The target is the small ribosomal subunit protein bS16m from Schizosaccharomyces pombe.

Target sequence: MVVKIRLARHGVRNRPFYHIVVANAWKAPQAKPIETIGTFDPIPKKIDSQDSIPRIKDIQLNVERFKYWISVGAQPSDTVRSLAEKFQLLPKKPVS

Starting binder sequence: DEDRYLVRFILSADASDETVEEVRRIQRRALESGNARILIILEVESAKLRNPELAAEIEELNRQFLERLQQ

Co-folded model of the target and the binder:
Amino acid sequence: MVVKIRLARHGVRNRPFYHIVVANAWKAPQAKPIETIGTFDPIPKKIDSQDSIPRIKDIQLNVERFKYWISVGAQPSDTVRSLAEKFQLLPKKPVS
Amino acid sequence: DEDRYLVRFILSADASDETVEEVRRIQRRALESGNARILIILEVESAKLRNPELAAEIEELNRQFLERLQQ
Repeated sequence: MVVKIRLARHGVRNRPFYHIVVANAWKAPQAKPIETIGTFDPIPKKIDSQDSIPRIKDIQLNVERFKYWISVGAQPSDTVRSLAEKFQLLPKKPVS
Repeated sequence: DEDRYLVRFILSADASDETVEEVRRIQRRALESGNARILIILEVESAKLRNPELAAEIEELNRQFLERLQQ
């Protein structure tokens, strides 16, 4: 049995929103996950009313649950792995 | 490559000191790099932290990242 950490689409047409979830790989993408450990809003948000400040994407992540699932062998999807490497929660290279 | 992220790390009330320190090290390293693409804010209530020095450092790092958003 393979456990994955992946993005699950929530939200409505034309307003995507994702949950970061832990789920069995063999279950359908919309099936109930084992756990929801974060959110990702892919729509960049303005921080201020001024347009001079660049828009930014909002991510929330429960670090304790992420590290636990990784430690027991959960496999992050390519997208989740890339994000985790950017945040230094996973090493970029398995060099020993 | 032009994507910027506001990363909110959520810690539970029973987070281990090791986990809090690891996230703080990640925050500090990101701040010191000057990388404007990754902004890391640690969301934890100060009353939940057992160490007031840790709480103060986290609040200062959060403040510095918020300042960078406005530059």

All structures and binding outcomes described here are computed predictions rather than measurements.

After the edit L69I, predicted binding remains comparable to that of the starting design, which stays the parent (the best design so far). Binder L69, in the second helix, rests against target I47. Isoleucine keeps this contact and also reaches target I53, without evident benefit.

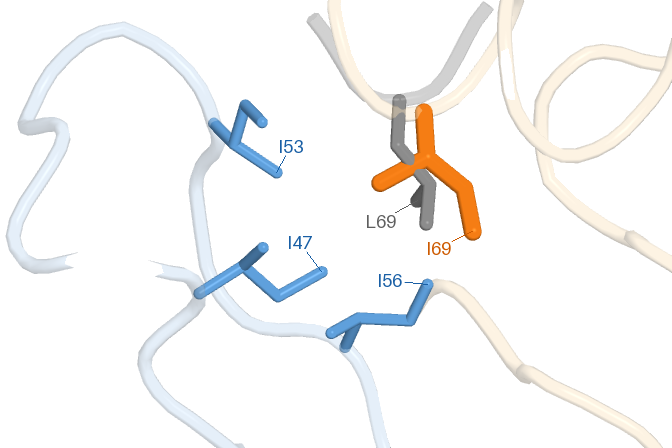
L69I beside target I47, I53 and I56, with the old side chain gray, the new one orange and target residues blue. Dashes in these pictures mark polar contacts in a single prediction; the text counts only contacts that most of the models share.

For the I26T variant, the modelled strength of binding persists, and the parent is retained. In the binder's first helix, threonine lies against target Q88 as isoleucine does, suggesting that this contact needs no large hydrophobic side chain.

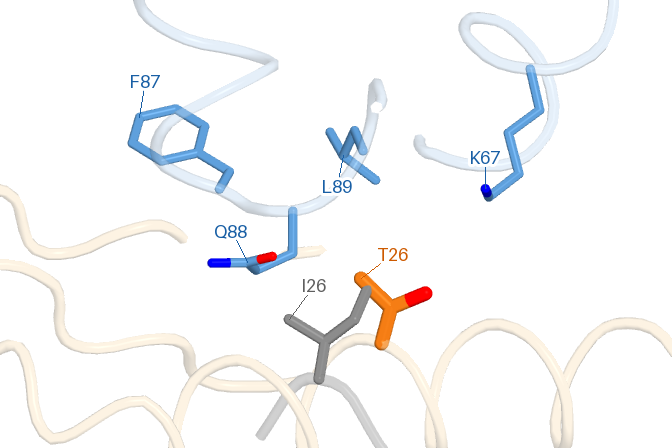
I26T near target F87, Q88 and L89.

For the variant combining D3Y and Y5D, the interface is predicted to bind far worse, and neither edit is kept. In the parent, binder D3 forms a salt bridge with target K57, while binder Y5, on the first strand, sits among target F40, K57, I59, L83, K86 and F87. The variant cannot be placed reliably on the target. Losing the salt bridge and putting a charge in a largely hydrophobic patch may both contribute.

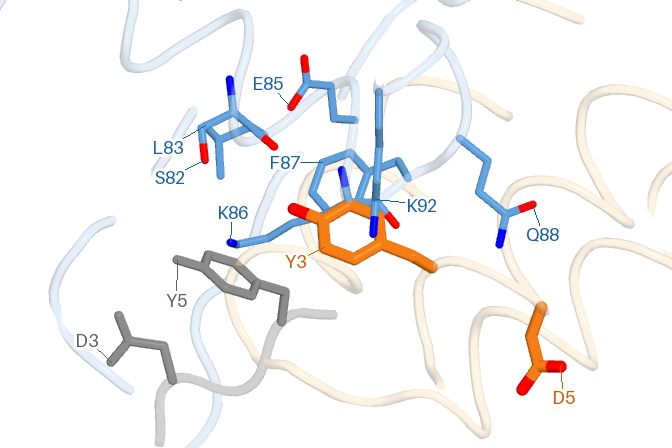
D3Y and Y5D, laid onto the parent's pose, near target L83, K86 and F87.

The computed affinity conferred by I38L roughly equals that of the parent, which stands. Binder I38, on the second strand, touches target K86 and F87. Leucine retains only F87, so the K86 contact appears dispensable here.

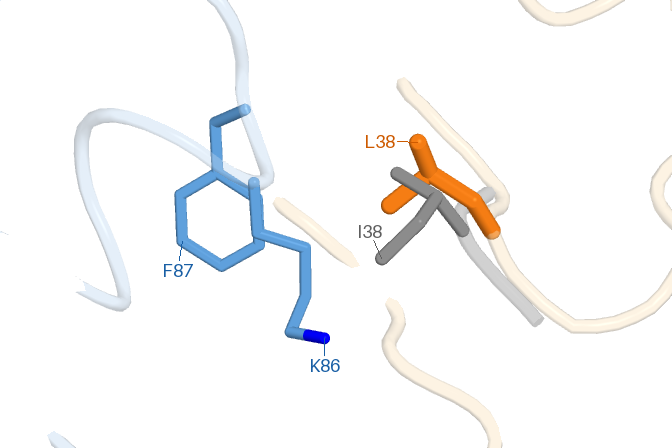
I38L beside target K86 and F87.

The variant carrying F9Y and L69V is expected to bind less avidly than the parent and is set aside. Binder F9 nestles against target V63, F87 and L89, whereas tyrosine trades the F87 packing for a hydrogen bond to that residue's backbone. Binder V69 touches target I47 and I53, as the tolerated isoleucine does. A hydroxyl in a nonpolar site is thus a plausible cause, although the edits are not separated.

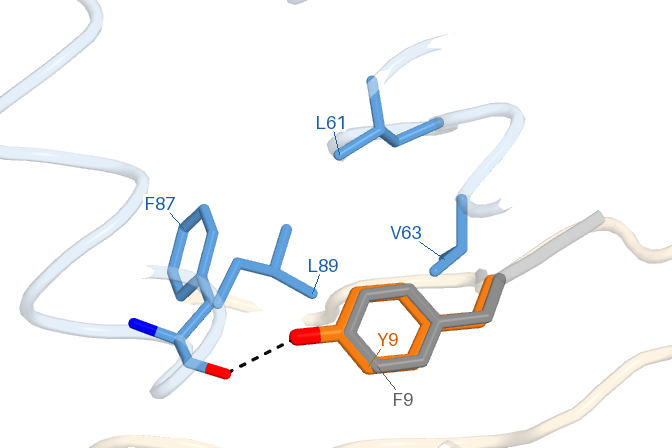
F9Y among target L61, V63, F87 and L89.

With Y5D alone, the predicted grip on the target loosens, and the edit is dropped. Aspartate gains a salt bridge to target K86, but of tyrosine's broad packing only target I59 remains, and binder D3 loses its bridge to target K57. The new charge pair apparently cannot replace the lost hydrophobic contact. The milder decline suggests that D3Y adds to the damage in the earlier pair.

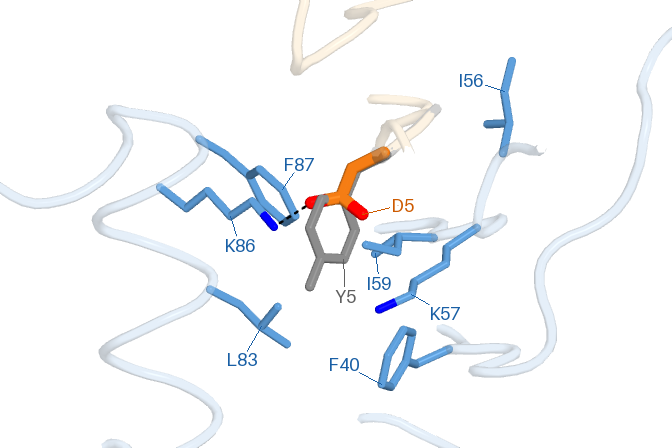
Y5D among target F40, I59, L83, K86 and F87.

After I10Q, modelled binding improves greatly, and this variant becomes the parent. Binder residue 10 ends the first strand, which pairs with a strand of the target. Both side chains lie against target Q60 and L61, but with glutamine the backbone hydrogen-bonds to target V63 as well as L61. A polar residue may suit the neighbourhood of target Q60 and help extend the pairing.

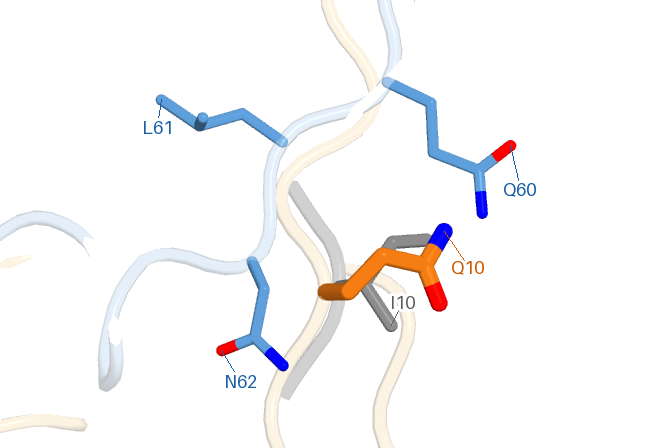
I10Q beside target Q60, L61 and N62.

For the variant with Y5Q and L6P, the computed strength of binding shrinks sharply, and both edits are discarded. Glutamine leaves the hydrophobic patch, touching target K57 and hydrogen-bonding to the backbone of target R55. Proline, which has no amide hydrogen, loses the backbone bond from binder L6 to target I59. The binder shifts, and its R8 now pairs with target K57, suggesting a slipped strand to which either edit could contribute.

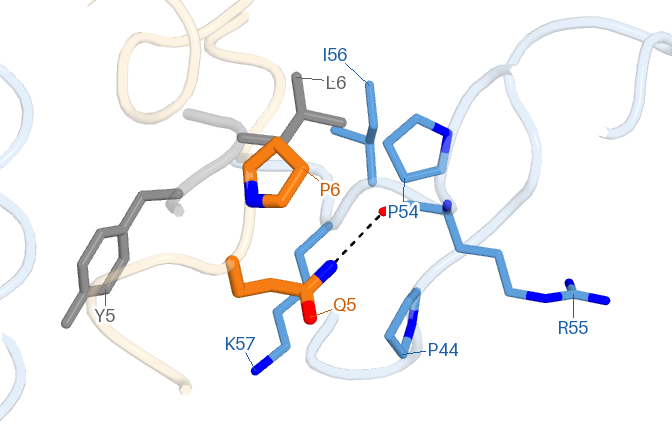
Y5Q and L6P near target R55, I56 and K57, with the parent laid onto the new pose.

With Q10I and E43D together, the interface is predicted to bind far worse, so the parent stands. Binder residue 43 makes no steady target contact in either form, and reversing the favorable I10Q edit is the likelier cause. Yet isoleucine here keeps the backbone bonds to both target L61 and V63, so the V63 bond alone cannot explain glutamine's advantage.

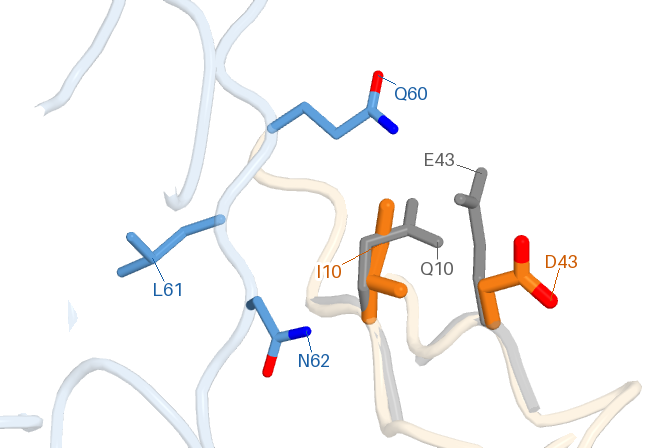
Q10I and E43D, with target Q60, L61 and N62.

The expected affinity conferred by E22K trails that of the parent, and glutamate stays. Binder E22, in the first helix, forms a salt bridge with target K67. Lysine makes no lasting target contact, plausibly because like charges repel.

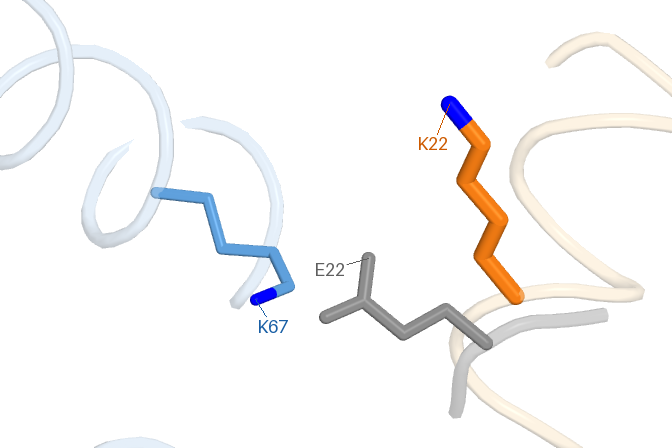
E22K near target K67.

The L69F variant is predicted to bind far less avidly than the parent and is not adopted. Binder L69 touches target I47 and I56 in this parent. Phenylalanine keeps only I56, and binder L39 loses its own contact with that residue. The ring may be too bulky for a site that accepts leucine or isoleucine.

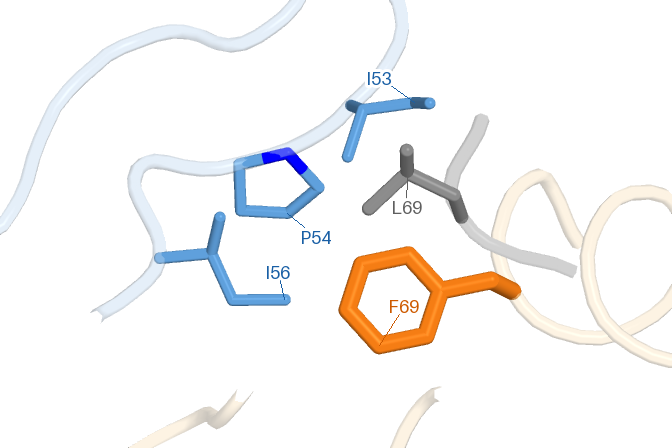
L69F near target I53, P54 and I56, with the parent laid onto the new pose.

With F9W and I26H, the modelled grip loosens, and neither edit is carried forward. Tryptophan retains phenylalanine's partners, target V63, F87 and L89, while histidine exchanges packing against target Q88 for a hydrogen bond to its backbone. Binder L39 and L69 both lose target I56. The larger indole might displace the binder, but the effect cannot be assigned to either edit.

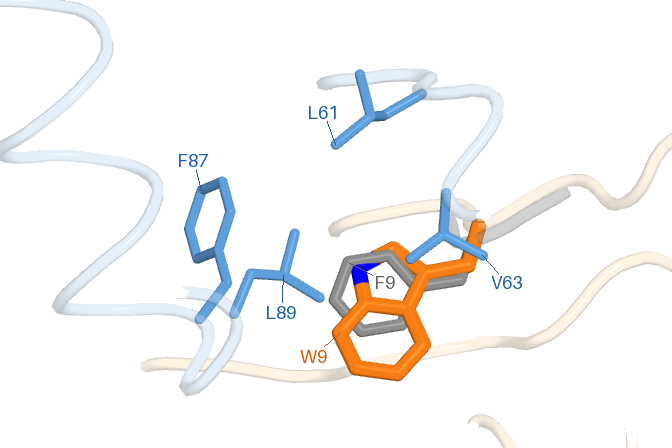
F9W among target L61, V63, F87 and L89.

After L11A and I26N, computed binding remains comparable, and the parent is unchanged. Binder L11, in a loop, leans on target E64, whereas alanine only grazes target V63 and E64. Asparagine preserves the contact with target Q88, again suggesting that binder position 26 tolerates small polar residues.

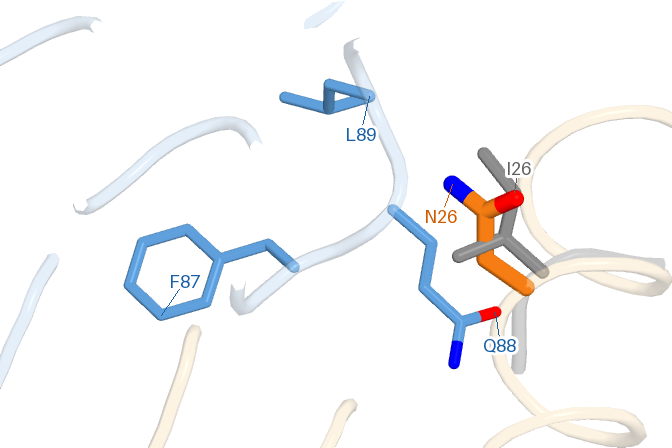
I26N beside target F87, Q88 and L89.

For the Y5F variant, the predicted strength of binding persists, and the parent keeps tyrosine. Both rings contact target F40, K57, I59, L83 and F87, so the hydroxyl appears to add little.

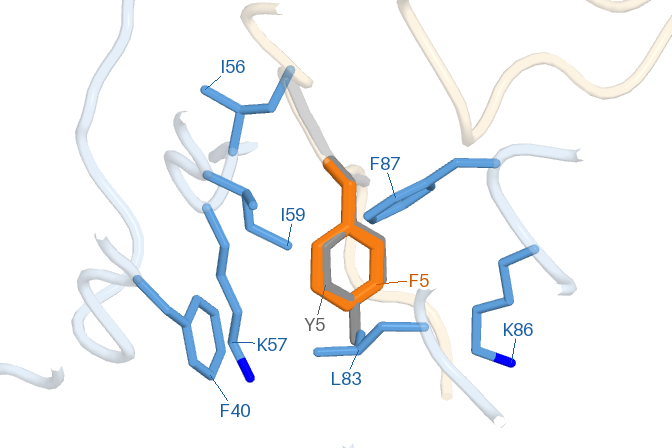
Y5F among target F40, K57, I59, L83 and F87.

For the R4D variant, the modelled interface binds far worse, and arginine is retained. Aspartate preserves the packing against target P54 and I56 and the strand pairing with target K57, but loses arginine's hydrogen bonds to the backbone of target P54 and R55. This probably matters, since a short carboxylate cannot donate hydrogen bonds to carbonyls. Binder L39 and L69 also lose contact with target I56.

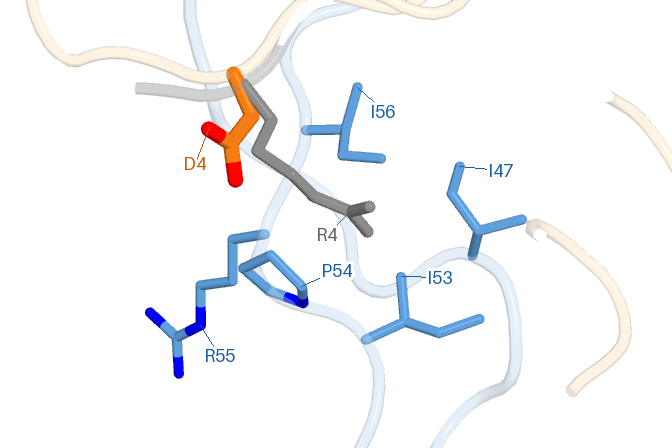
R4D near target P54, R55 and I56.

The computed affinity conferred by F9Q falls far below that of the parent, and phenylalanine stays. From the first strand, binder F9 reaches target V63, F87 and L89, whereas glutamine touches only V63. A polar amide seems a poor substitute for the ring in this hydrophobic cluster.

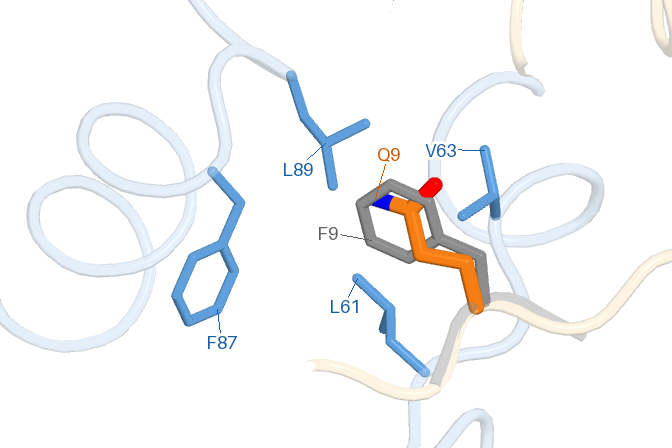
F9Q among target L61, V63, F87 and L89.

The L6I variant is expected to bind far less avidly than the parent, which stands. Isoleucine keeps leucine's contact with target I56 and its backbone bonds to target K57 and I59, and even adds target I47 and D58. However, binder L39 and L69 lose target I56, and binder R4 loses its hydrogen bond to target P54. Branching close to the backbone may disturb the surrounding packing.

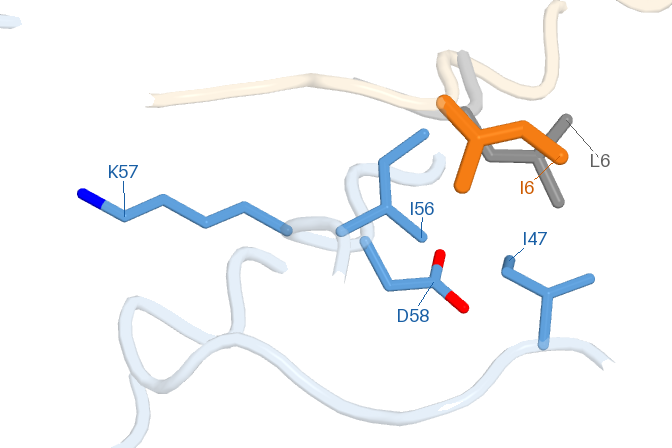
L6I among target I47, I56, K57 and D58.

With Y5I and Q10S together, the predicted grip on the target tightens, and both edits are kept. Isoleucine touches only target I59 and F87, a smaller footprint than tyrosine's but still a hydrophobic one. Serine gives up packing against target Q60 and L61 while keeping both backbone bonds. Binder F9 gains target L61, and binder I38 moves from target F87 to K86. Smaller side chains may let the strand settle better, though neither edit can be credited alone.

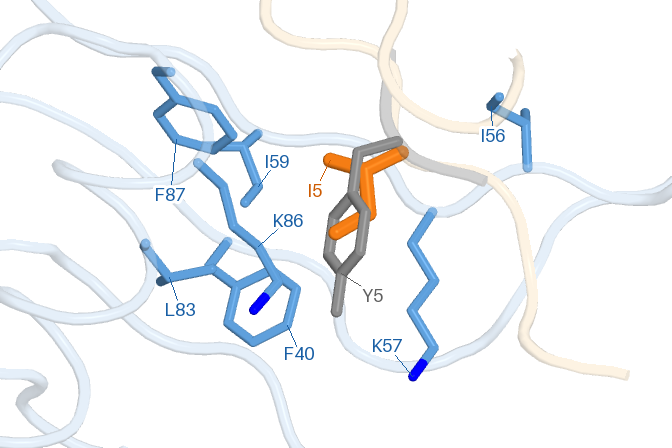
Y5I among target F40, I59, L83 and F87.

This last variant is the best overall. It differs from the start by Y5I and I10S and is predicted to bind far better, with a confidently modelled interface.

Final binder sequence: DEDRILVRFSLSADASDETVEEVRRIQRRALESGNARILIILEVESAKLRNPELAAEIEELNRQFLERLQQ

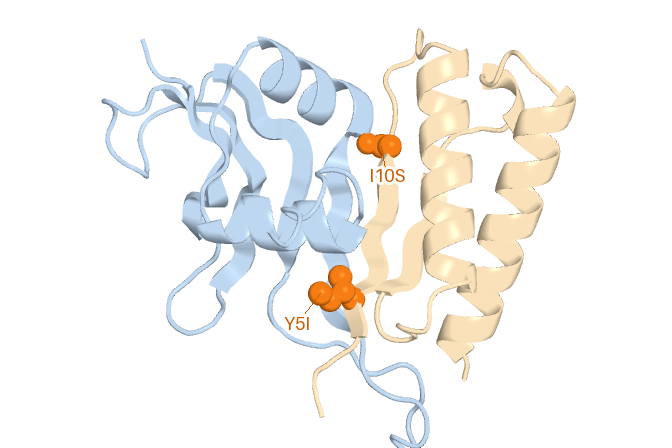
The final complex, with the target pale blue, the binder pale orange and the side chains changed from the start as orange spheres.

The predictions favor a binder whose first strand, residues 4 to 10, pairs with the target backbone from K57 to V63. Binder position 5 is best kept hydrophobic against target I59 and F87, though it need not be aromatic. Position 9 favors phenylalanine against target V63, F87 and L89, and position 10 favors polar glutamine or serine over isoleucine. Around this strand, the preferred designs keep binder R4 bonded to the target backbone at P54, binder L6 and L69 against target I56, and binder E22 opposite target K67. Binder positions 11, 26 and 38 appear more forgiving.

The predictions disfavor aspartate at binder positions 4 and 5, isoleucine at 6, glutamine at 9, lysine at 22 and phenylalanine at 69. Proline at 6 and larger rings at 9 are also suspect, although they appear only alongside other edits.